# Nanobody designs against a mycobacterial secreted protein

The target is a secreted protein from Mycobacteriaceae, or possibly one domain of it.

Target sequence: MTGMGRITAALLATASTATLTLALAPAAEAAPHQVKYVISSDRDFLSQTLVLQNEPPSKSAYDTESSKYLVRNSTRIAPDAPFVVETTLNDPTQWAYVSASAAAKAVTGAPVFHCEVYVDGALATQADGETAVTCSLRQW

Starting nanobody: QLQLVESGGGLVQAGGSMRLSCAASGTIKSSIVGWHRQAPGKQRELVAKIFFSYAEYDDSVKGRFTISRDNTKNTVYLQMNSLKVEDTAVYYCAAEPLAGSSEEYWGQGTQVTVSS

Predicted complex (target, then binder):
């Protein structure tokens, strides 16, 4: 068989292109977690909140300019108007943080705040506090 | 649309105990829930209220009454100890509005009568 063995060797050389397409299947990246922050209040107060909303690329980046990642809000929190923020984080146990405090001295009594942090729909932490509250998954 | 139903009232001897229940038709987890009472010929008054883990009491019942909640049953309780004749009243459960609602919700009341 004068041509079959030589043609078969050439066809095997062209099969090497299939391995290149398998190399384009990247390693699976970790899926980001869905994170939800909730703060409730028993009274209507203008409140200051701090929220880890934008994930820092490193602790060093956070330490250099935390205001890029830890977002401050001035907002009304009341029984009928909870504070809610949804975001995504790759590592909630490194970064997840929310706090609230009453923006002014209470004349008629301090608010009680309740905070919750949800990760992928599951409650991860909660707390209560008079005048101020903090919920954090950060280990530092 | 939230419905509240009180139960547990009745006749009790002075110095006795009684527990009232307020069952809600939906979640009250984030609500402020209160017990109020109205004695004959008197204005209705707040007795106790609860918000998550925080409770507040009228001075007349401090140390004798305890408000609590069971979110798995959507129920708020009022444990009344060392009852006095002046605790005789109709007791009402009320819930502050849920997020997205401005309406207060009230139960129909349960009679508590304390005999000497």
């Amino acid at each position: 068989m004068t041509g079959m063995g030589r043609i078969t060797a050439a066809l095997l050389a062209t099969a090497s292109t299939a391995t290149l397409t398998l190399a384009l299947a990247p390693a699976a990246e970790a899926a980001p977690h869905q994170v939800k922050y909730v703060i409730s209040s028993d009274r209507d107060f203008l409140s200051q909140t701090l929220v880890l909303q934008n994930e820092p690329p490193s602790k060093s980046a956070y330490d250099t300019e935390s205001s890029k990642y830890l977002v401050r809000n001035s907002t009304r929190i009341a029984p009928d108007a909870p504070f809610v923020v949804e975001t995504t984080l790759n590592d909630p146990t490194q970064w997840a943080y929310v706090s609230a405090s009453a923006a002014a001295k209470a004349v008629t009594g301090a608010p009680v705040f309740h905070c919750e942090v949800y990760v992928d729909g599951a409650l991860a932490t909660q707390a209560d506090g008079e005048t101020a509250v903090t919920c954090s998954l950060r280990q530092w | 649309q939230l419905q509240l139903v009180e139960s547990g009232g009745g006749l009790v001897q002075a110095g006795g105990s009684m527990r009232l229940s307020c069952a809600a038709s939906g979640t009250i987890k984030s609500s402020i829930v209160g017990w109020h009472r109205q004695a004959p010929g008197k204005q209705r008054e707040l007795v106790a209220k609860i918000f998550f883990s925080y409770a507040e009491y009228d001075d007349s019942v401090k140390g004798r009454f305890t408000i609590s909640r069971d979110n798995t049953k959507n129920t708020v309780y009022l444990q009344m100890n060392s009852l006095k004749v002046e605790d005789t009243a109709v007791y009402y459960c009320a819930a502050e509005p849920l997020a997205g609602s401005s309406e207060e919700y009230w139960g129909q009341g349960t009679q508590v009568t304390v005999s000497s």

Numbering runs sequentially along each chain and follows no antibody scheme. The target's site combines strand residues, including S40, S41, V112, H114, D128 and E130, with loops bearing D42, R43, P79, D80 and P82. The starting nanobody meets it mainly through CDR2.

Every structure here, like every gain, loss or tie, is computed rather than measured. Each design mutates the running best nanobody, and only improvements carry forward.

## S53K

The binder's S53, in CDR2, hydrogen-bonds to target D128. The takeaway for S53K is that predicted binding deteriorates. The variant cannot be placed reliably. Lysine complements aspartate in charge, but may be too long for this spot.

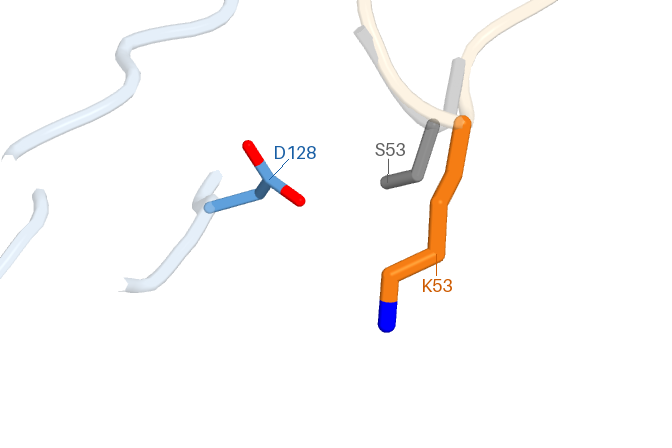
S53K beside target D128, with the old side chain gray, the new one orange and target residues blue. Dashes in these pictures mark polar contacts in a single prediction; a bond that most other predictions lack is treated as absent in the text.

## A99G

In CDR3, A99 rests against target P82. Following A99G, predicted binding is enhanced, and the mutation is kept.

G99 makes a backbone-to-backbone hydrogen bond with target P79, perhaps because losing the methyl lets the loop approach differently. Binder L98 now meets P79, F51 reaches target H114, and K49 forms a salt bridge with target D42. Binder K29 gives up its links to target E116 and Y118.

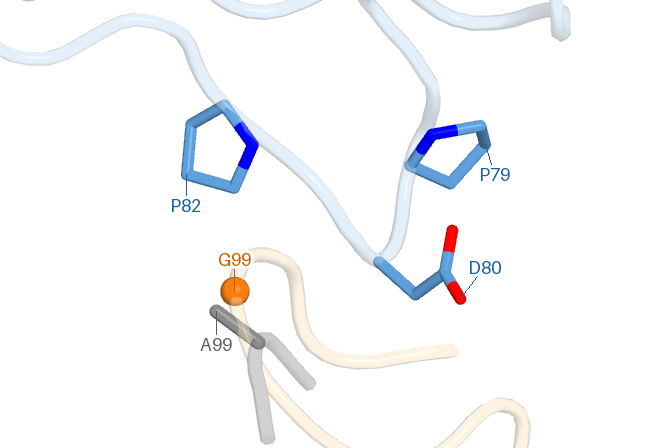
A99G with target P79, D80 and P82.

## F51W

F51, in CDR2, lies across target S40, S41, D42, V112 and H114. What F51W does is sharply reduce predicted binding. No dependable pose emerges, which suggests that the larger indole does not fit where the phenyl ring sits.

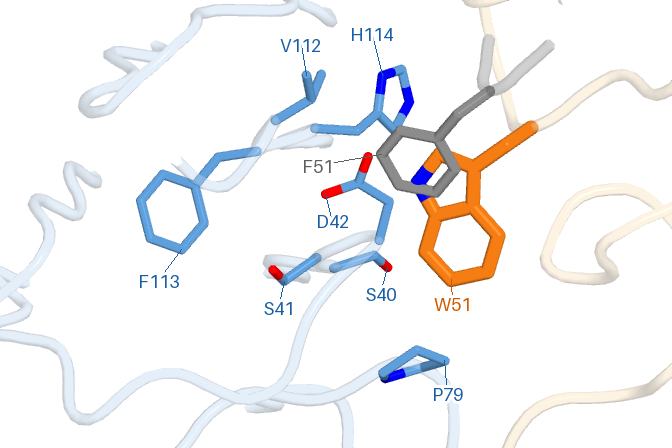
F51W with target S40 to D42, P79 and V112 to H114.

## F52V and E56D

In CDR2, F52 contacts target H114, while E56 pairs with target R43 close to the acidic D42. In brief, the prediction for this pair is far worse. The binder's placement becomes uncertain. Losing the ring or shortening the acid could each be responsible.

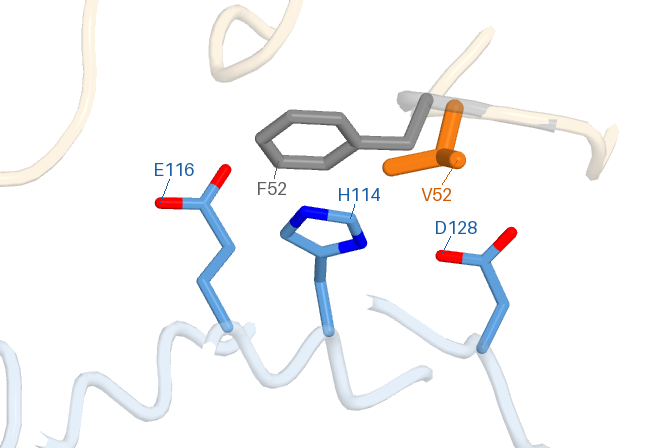
F52V with target H114, E116 and D128.

## L98F

L98, in CDR3, leans on target P79. Per the model, L98F probably lowers affinity a great deal. No trustworthy arrangement is found, possibly because a rigid ring crowds the loop's close approach to the proline.

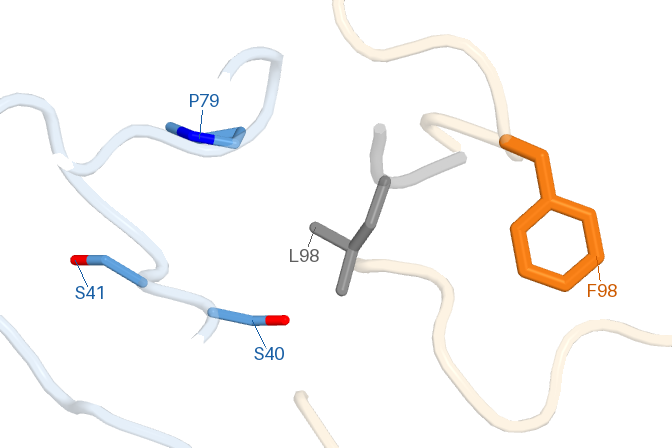
L98F laid onto the earlier design's pose, with target S40, S41 and P79.

## G100N

G100, in CDR3, only grazes target D80. The binder bearing G100N is predicted to engage the target about as tightly as the running best does, so glycine stays. Asparagine also just brushes D80, suggesting that this side chain contributes little.

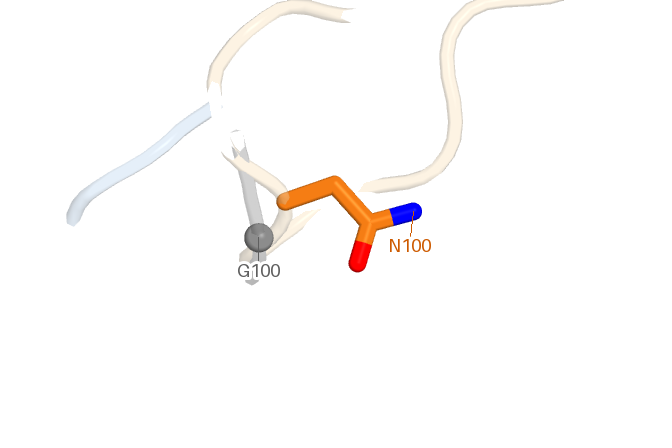
G100N, with no target residue near enough to draw.

## E56R

Binder E56 forms a salt bridge with target R43 but sits near the like charge of D42. The takeaway for E56R is that predicted binding improves, making this the running best.

R56 reverses the arrangement, bridging to D42 while lying near R43, and hydrogen-bonds to the backbone of target A110. Binder K49 loses both its D42 bridge and its unfavorable proximity to R43, and F51 adds target F113. Relief of repulsion at D42 and the added hydrogen bond may explain the gain.

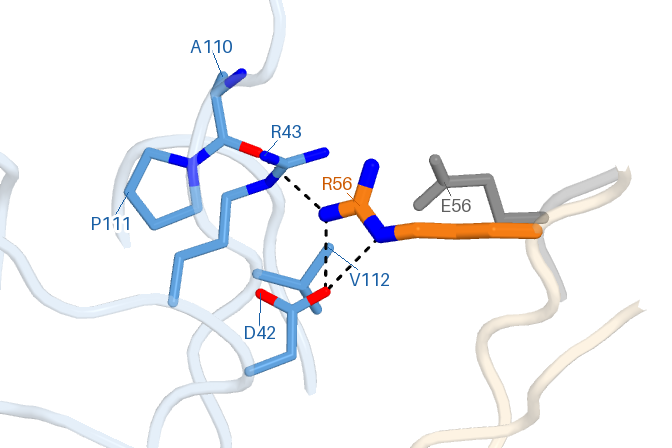
E56R with target D42, R43 and A110 to V112.

## F51S

Binder F51 now covers target S40 to D42 and V112 to H114. Following F51S, predicted binding is reduced.

Serine touches only D42 and V112, hydrogen-bonding to the former, while binder F52 spreads onto target S40, S41 and V112. This compensation may cushion the loss of the ring.

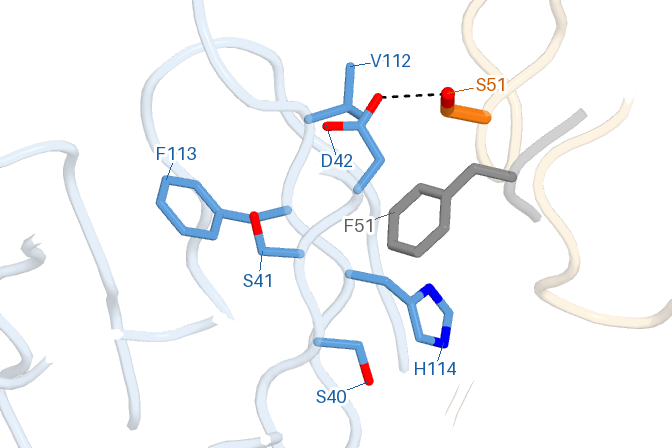
F51S with target S40 to D42 and V112 to H114.

## R56D

Binder R56 engages target D42 and the A110 backbone. What R56D does is cut predicted binding severely. Aspartate finds no lasting contact, and binder F51 loses target F113. A short acid probably cannot reach arginine's partners and may be repelled by D42.

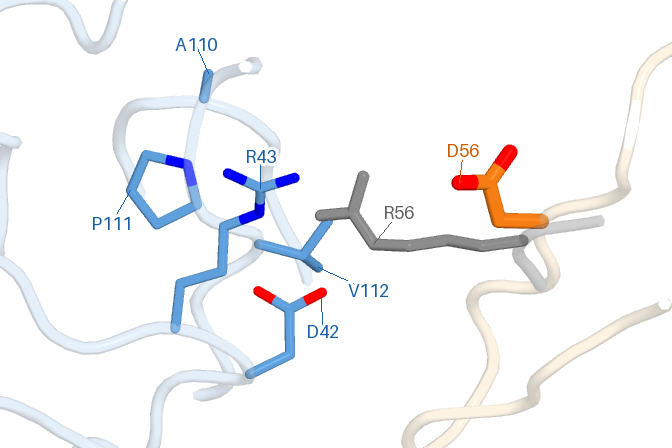
R56D with target D42, R43 and A110 to V112.

## F51I and S53T

Binder F51 spans the patch around target V112, and S53 hydrogen-bonds to target D128 through both side chain and backbone. Summed up, the predicted result is much worse. The complex has no reliable geometry. Both replacements branch near the backbone and may fit poorly, but their effects cannot be separated.

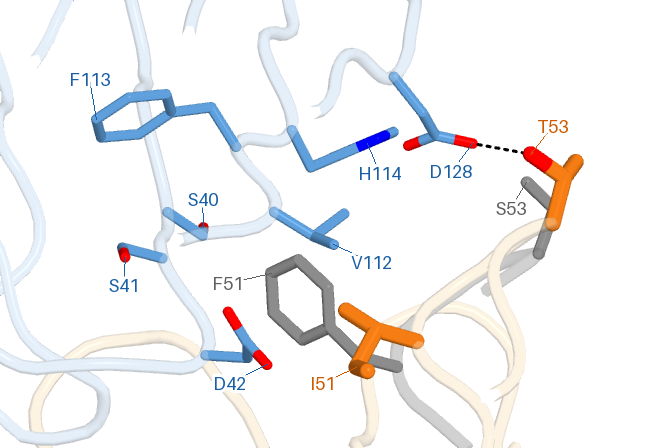
F51I and S53T with target S40 to D42, V112 to H114 and D128.

## F52D and S53M

Binder F52 sits against target H114, and S53 holds target D128. Per the model, these mutations probably lower affinity steeply. No convincing pose results. Aspartate brings negative charge toward an acidic surface and methionine lacks serine's hydroxyl, so either could be at fault.

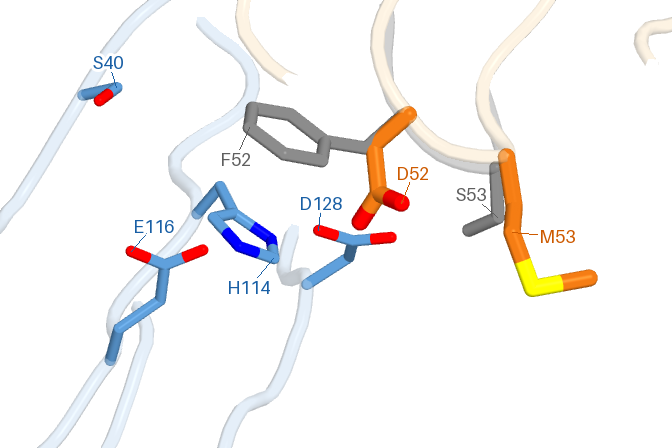
F52D and S53M laid onto the earlier design's pose, with target S40, H114, E116 and D128.

## G99K

Binder G99 bonds to target P79 backbone to backbone. The binder bearing G99K is expected to engage the target far less tightly than the running best does.

The hydrogen bond disappears, lysine only skims P79, and binder F51 loses target F113. Since alanine also lacks this bond, it probably depends on glycine's small size or flexibility.

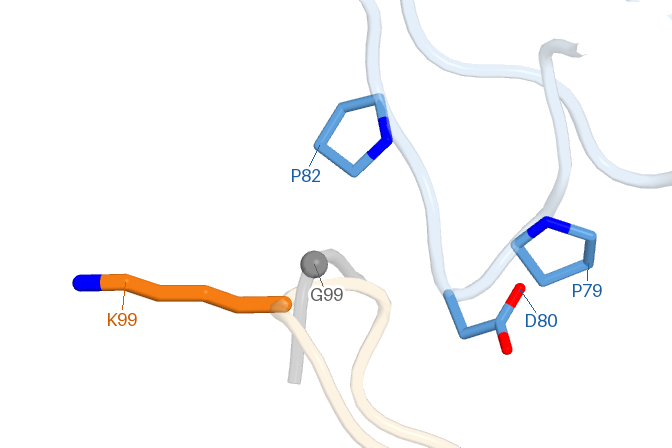
G99K with target P79, D80 and P82.

## F51M

The ring of binder F51 stretches from target S40 to H114 across the site. The takeaway for F51M is that predicted binding deteriorates greatly.

Methionine retains target S41, D42, V112 and F113 but misses S40 and H114, so hydrophobicity alone appears insufficient. Binder F52 does not fill in as it does with serine, which may explain the larger loss.

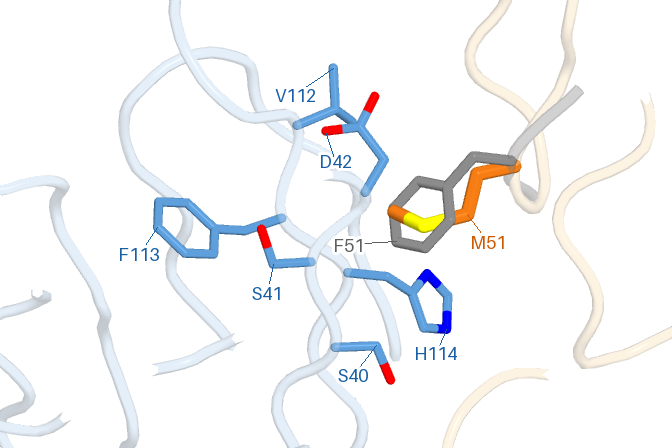
F51M with target S40 to D42 and V112 to H114.

## R56Q and E96R

Binder R56 links to target D42 and A110 near the like-charged R43, while E96, in CDR3, scarcely reaches target P79. Following both mutations, predicted binding is enhanced, and both carry forward.

Q56 only brushes target D42 and V112, and binder K49 regains its D42 salt bridge. R96 settles against P79, binder S102 meets target P79 and D80, and F51 loses target F113. Broader CDR3 contact may outweigh what R56 provided, though neither mutation can be credited alone.

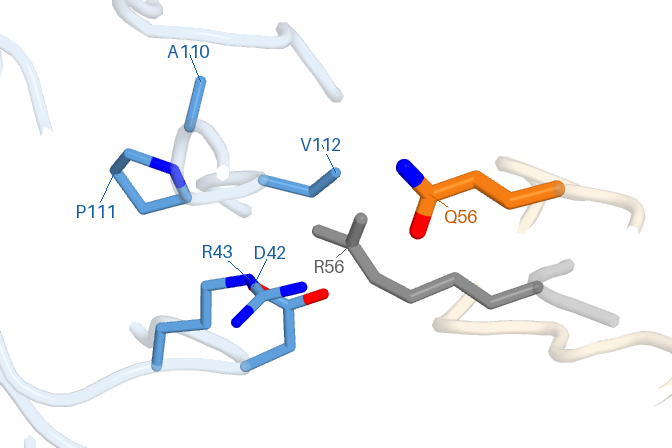
R56Q with target D42, R43 and A110 to V112.

## I32H

I32, in CDR1, nestles against target D42 and P79. What I32H does is reduce modelled binding drastically.

Histidine keeps P79 and hydrogen-bonds to the backbone of target S41, but the pose shifts. CDR3 picks up target K36 and E116, while binder K49 and S53 lose target D42 and D128 respectively. The polar ring seems to pull the binder out of register.

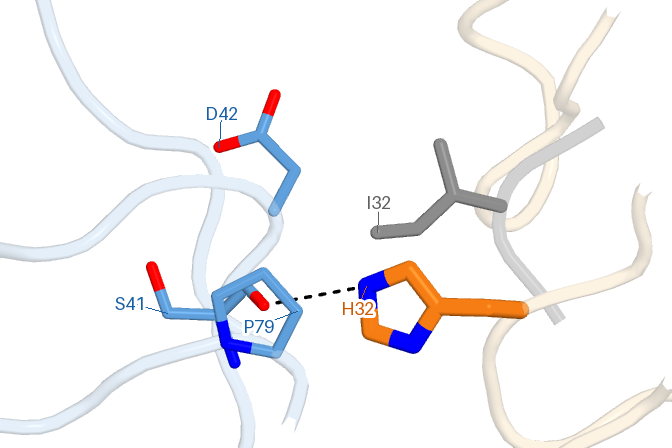
I32H with target S41, D42 and P79.

## R96Y

Binder R96 lies against target P79. In a word, the prediction for R96Y is worse.

Tyrosine makes no consistent contact. Binder S102 leaves target P79 and D80, and Y54 loses its packing against target E130. New contacts from binder G100 to the D80 backbone and from F51 to target F113 apparently fail to compensate.

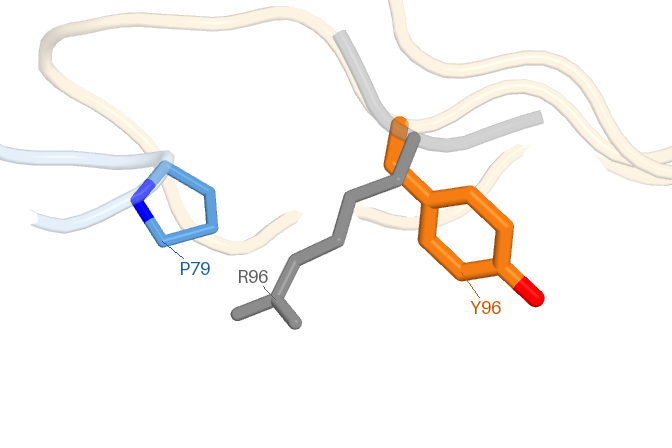
R96Y with target P79.

## F52L

Binder F52 rests on target H114. Per the model, F52L probably lowers affinity by a wide margin. The variant has no well-defined placement, suggesting that the histidine favors a flat aromatic partner over an aliphatic one.

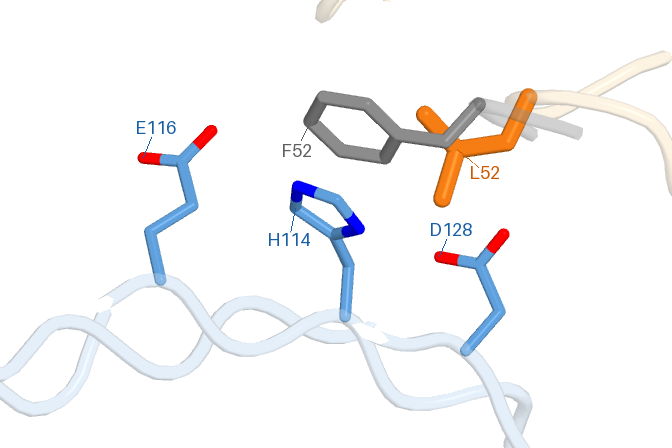
F52L with target H114, E116 and D128.

## R96H and S101G

In CDR3, R96 contacts target P79, and S101 lightly touches target D80. The binder bearing both mutations is predicted to engage the target much less tightly than the running best does.

H96 hardly reaches P79, G101 remains marginal at D80, and binder S102 loses both. The resemblance to R96Y suggests that arginine supports this loop arrangement, although S101G may contribute to the loss.

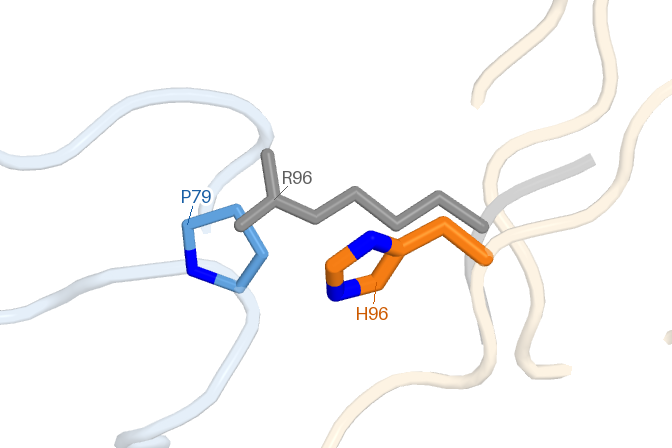
R96H with target P79.

## The design with R56Q, E96R and A99G

The overall best carries R56Q, E96R and A99G. Its predicted binding is far better than the starting nanobody's, and its interface is modelled with moderate confidence.

Final sequence: QLQLVESGGGLVQAGGSMRLSCAASGTIKSSIVGWHRQAPGKQRELVAKIFFSYAQYDDSVKGRFTISRDNTKNTVYLQMNSLKVEDTAVYYCAARPLGGSSEEYWGQGTQVTVSS

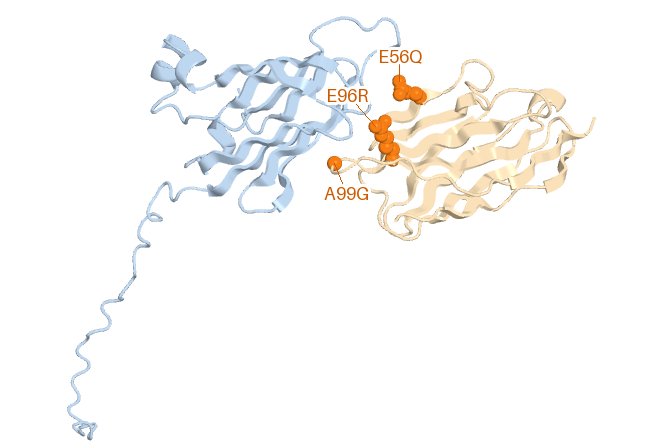
The whole final complex, with the target pale blue, the binder pale orange and side chains that differ from the start as orange spheres.

## What this target wants from a binder

Against the target's strands, the predictions favor an aromatic CDR2, with F51 over S40 to D42, V112 and H114, and F52 against H114. Beside them, the small hydroxyl-bearing S53 bonds to target D128. Binder Y54 contacts target V112 and E130, and K49 pairs with target D42, though neither is tested by mutation. At binder position 56, arginine outperforms either acid, and glutamine serves alongside R96.

Around target P79, the predictions favor aliphatic I32 and L98, the long, flexible R96, and glycine at 99 for a backbone hydrogen bond, with S102 adding contact. Binder position 100 accepts asparagine without benefit.

The predictions argue against replacing either phenylalanine, even with another hydrophobic residue. They also disfavor lysine at 53 or 99, an acid at 56, and the ring-bearing side chains tried at 32, 96 and 98.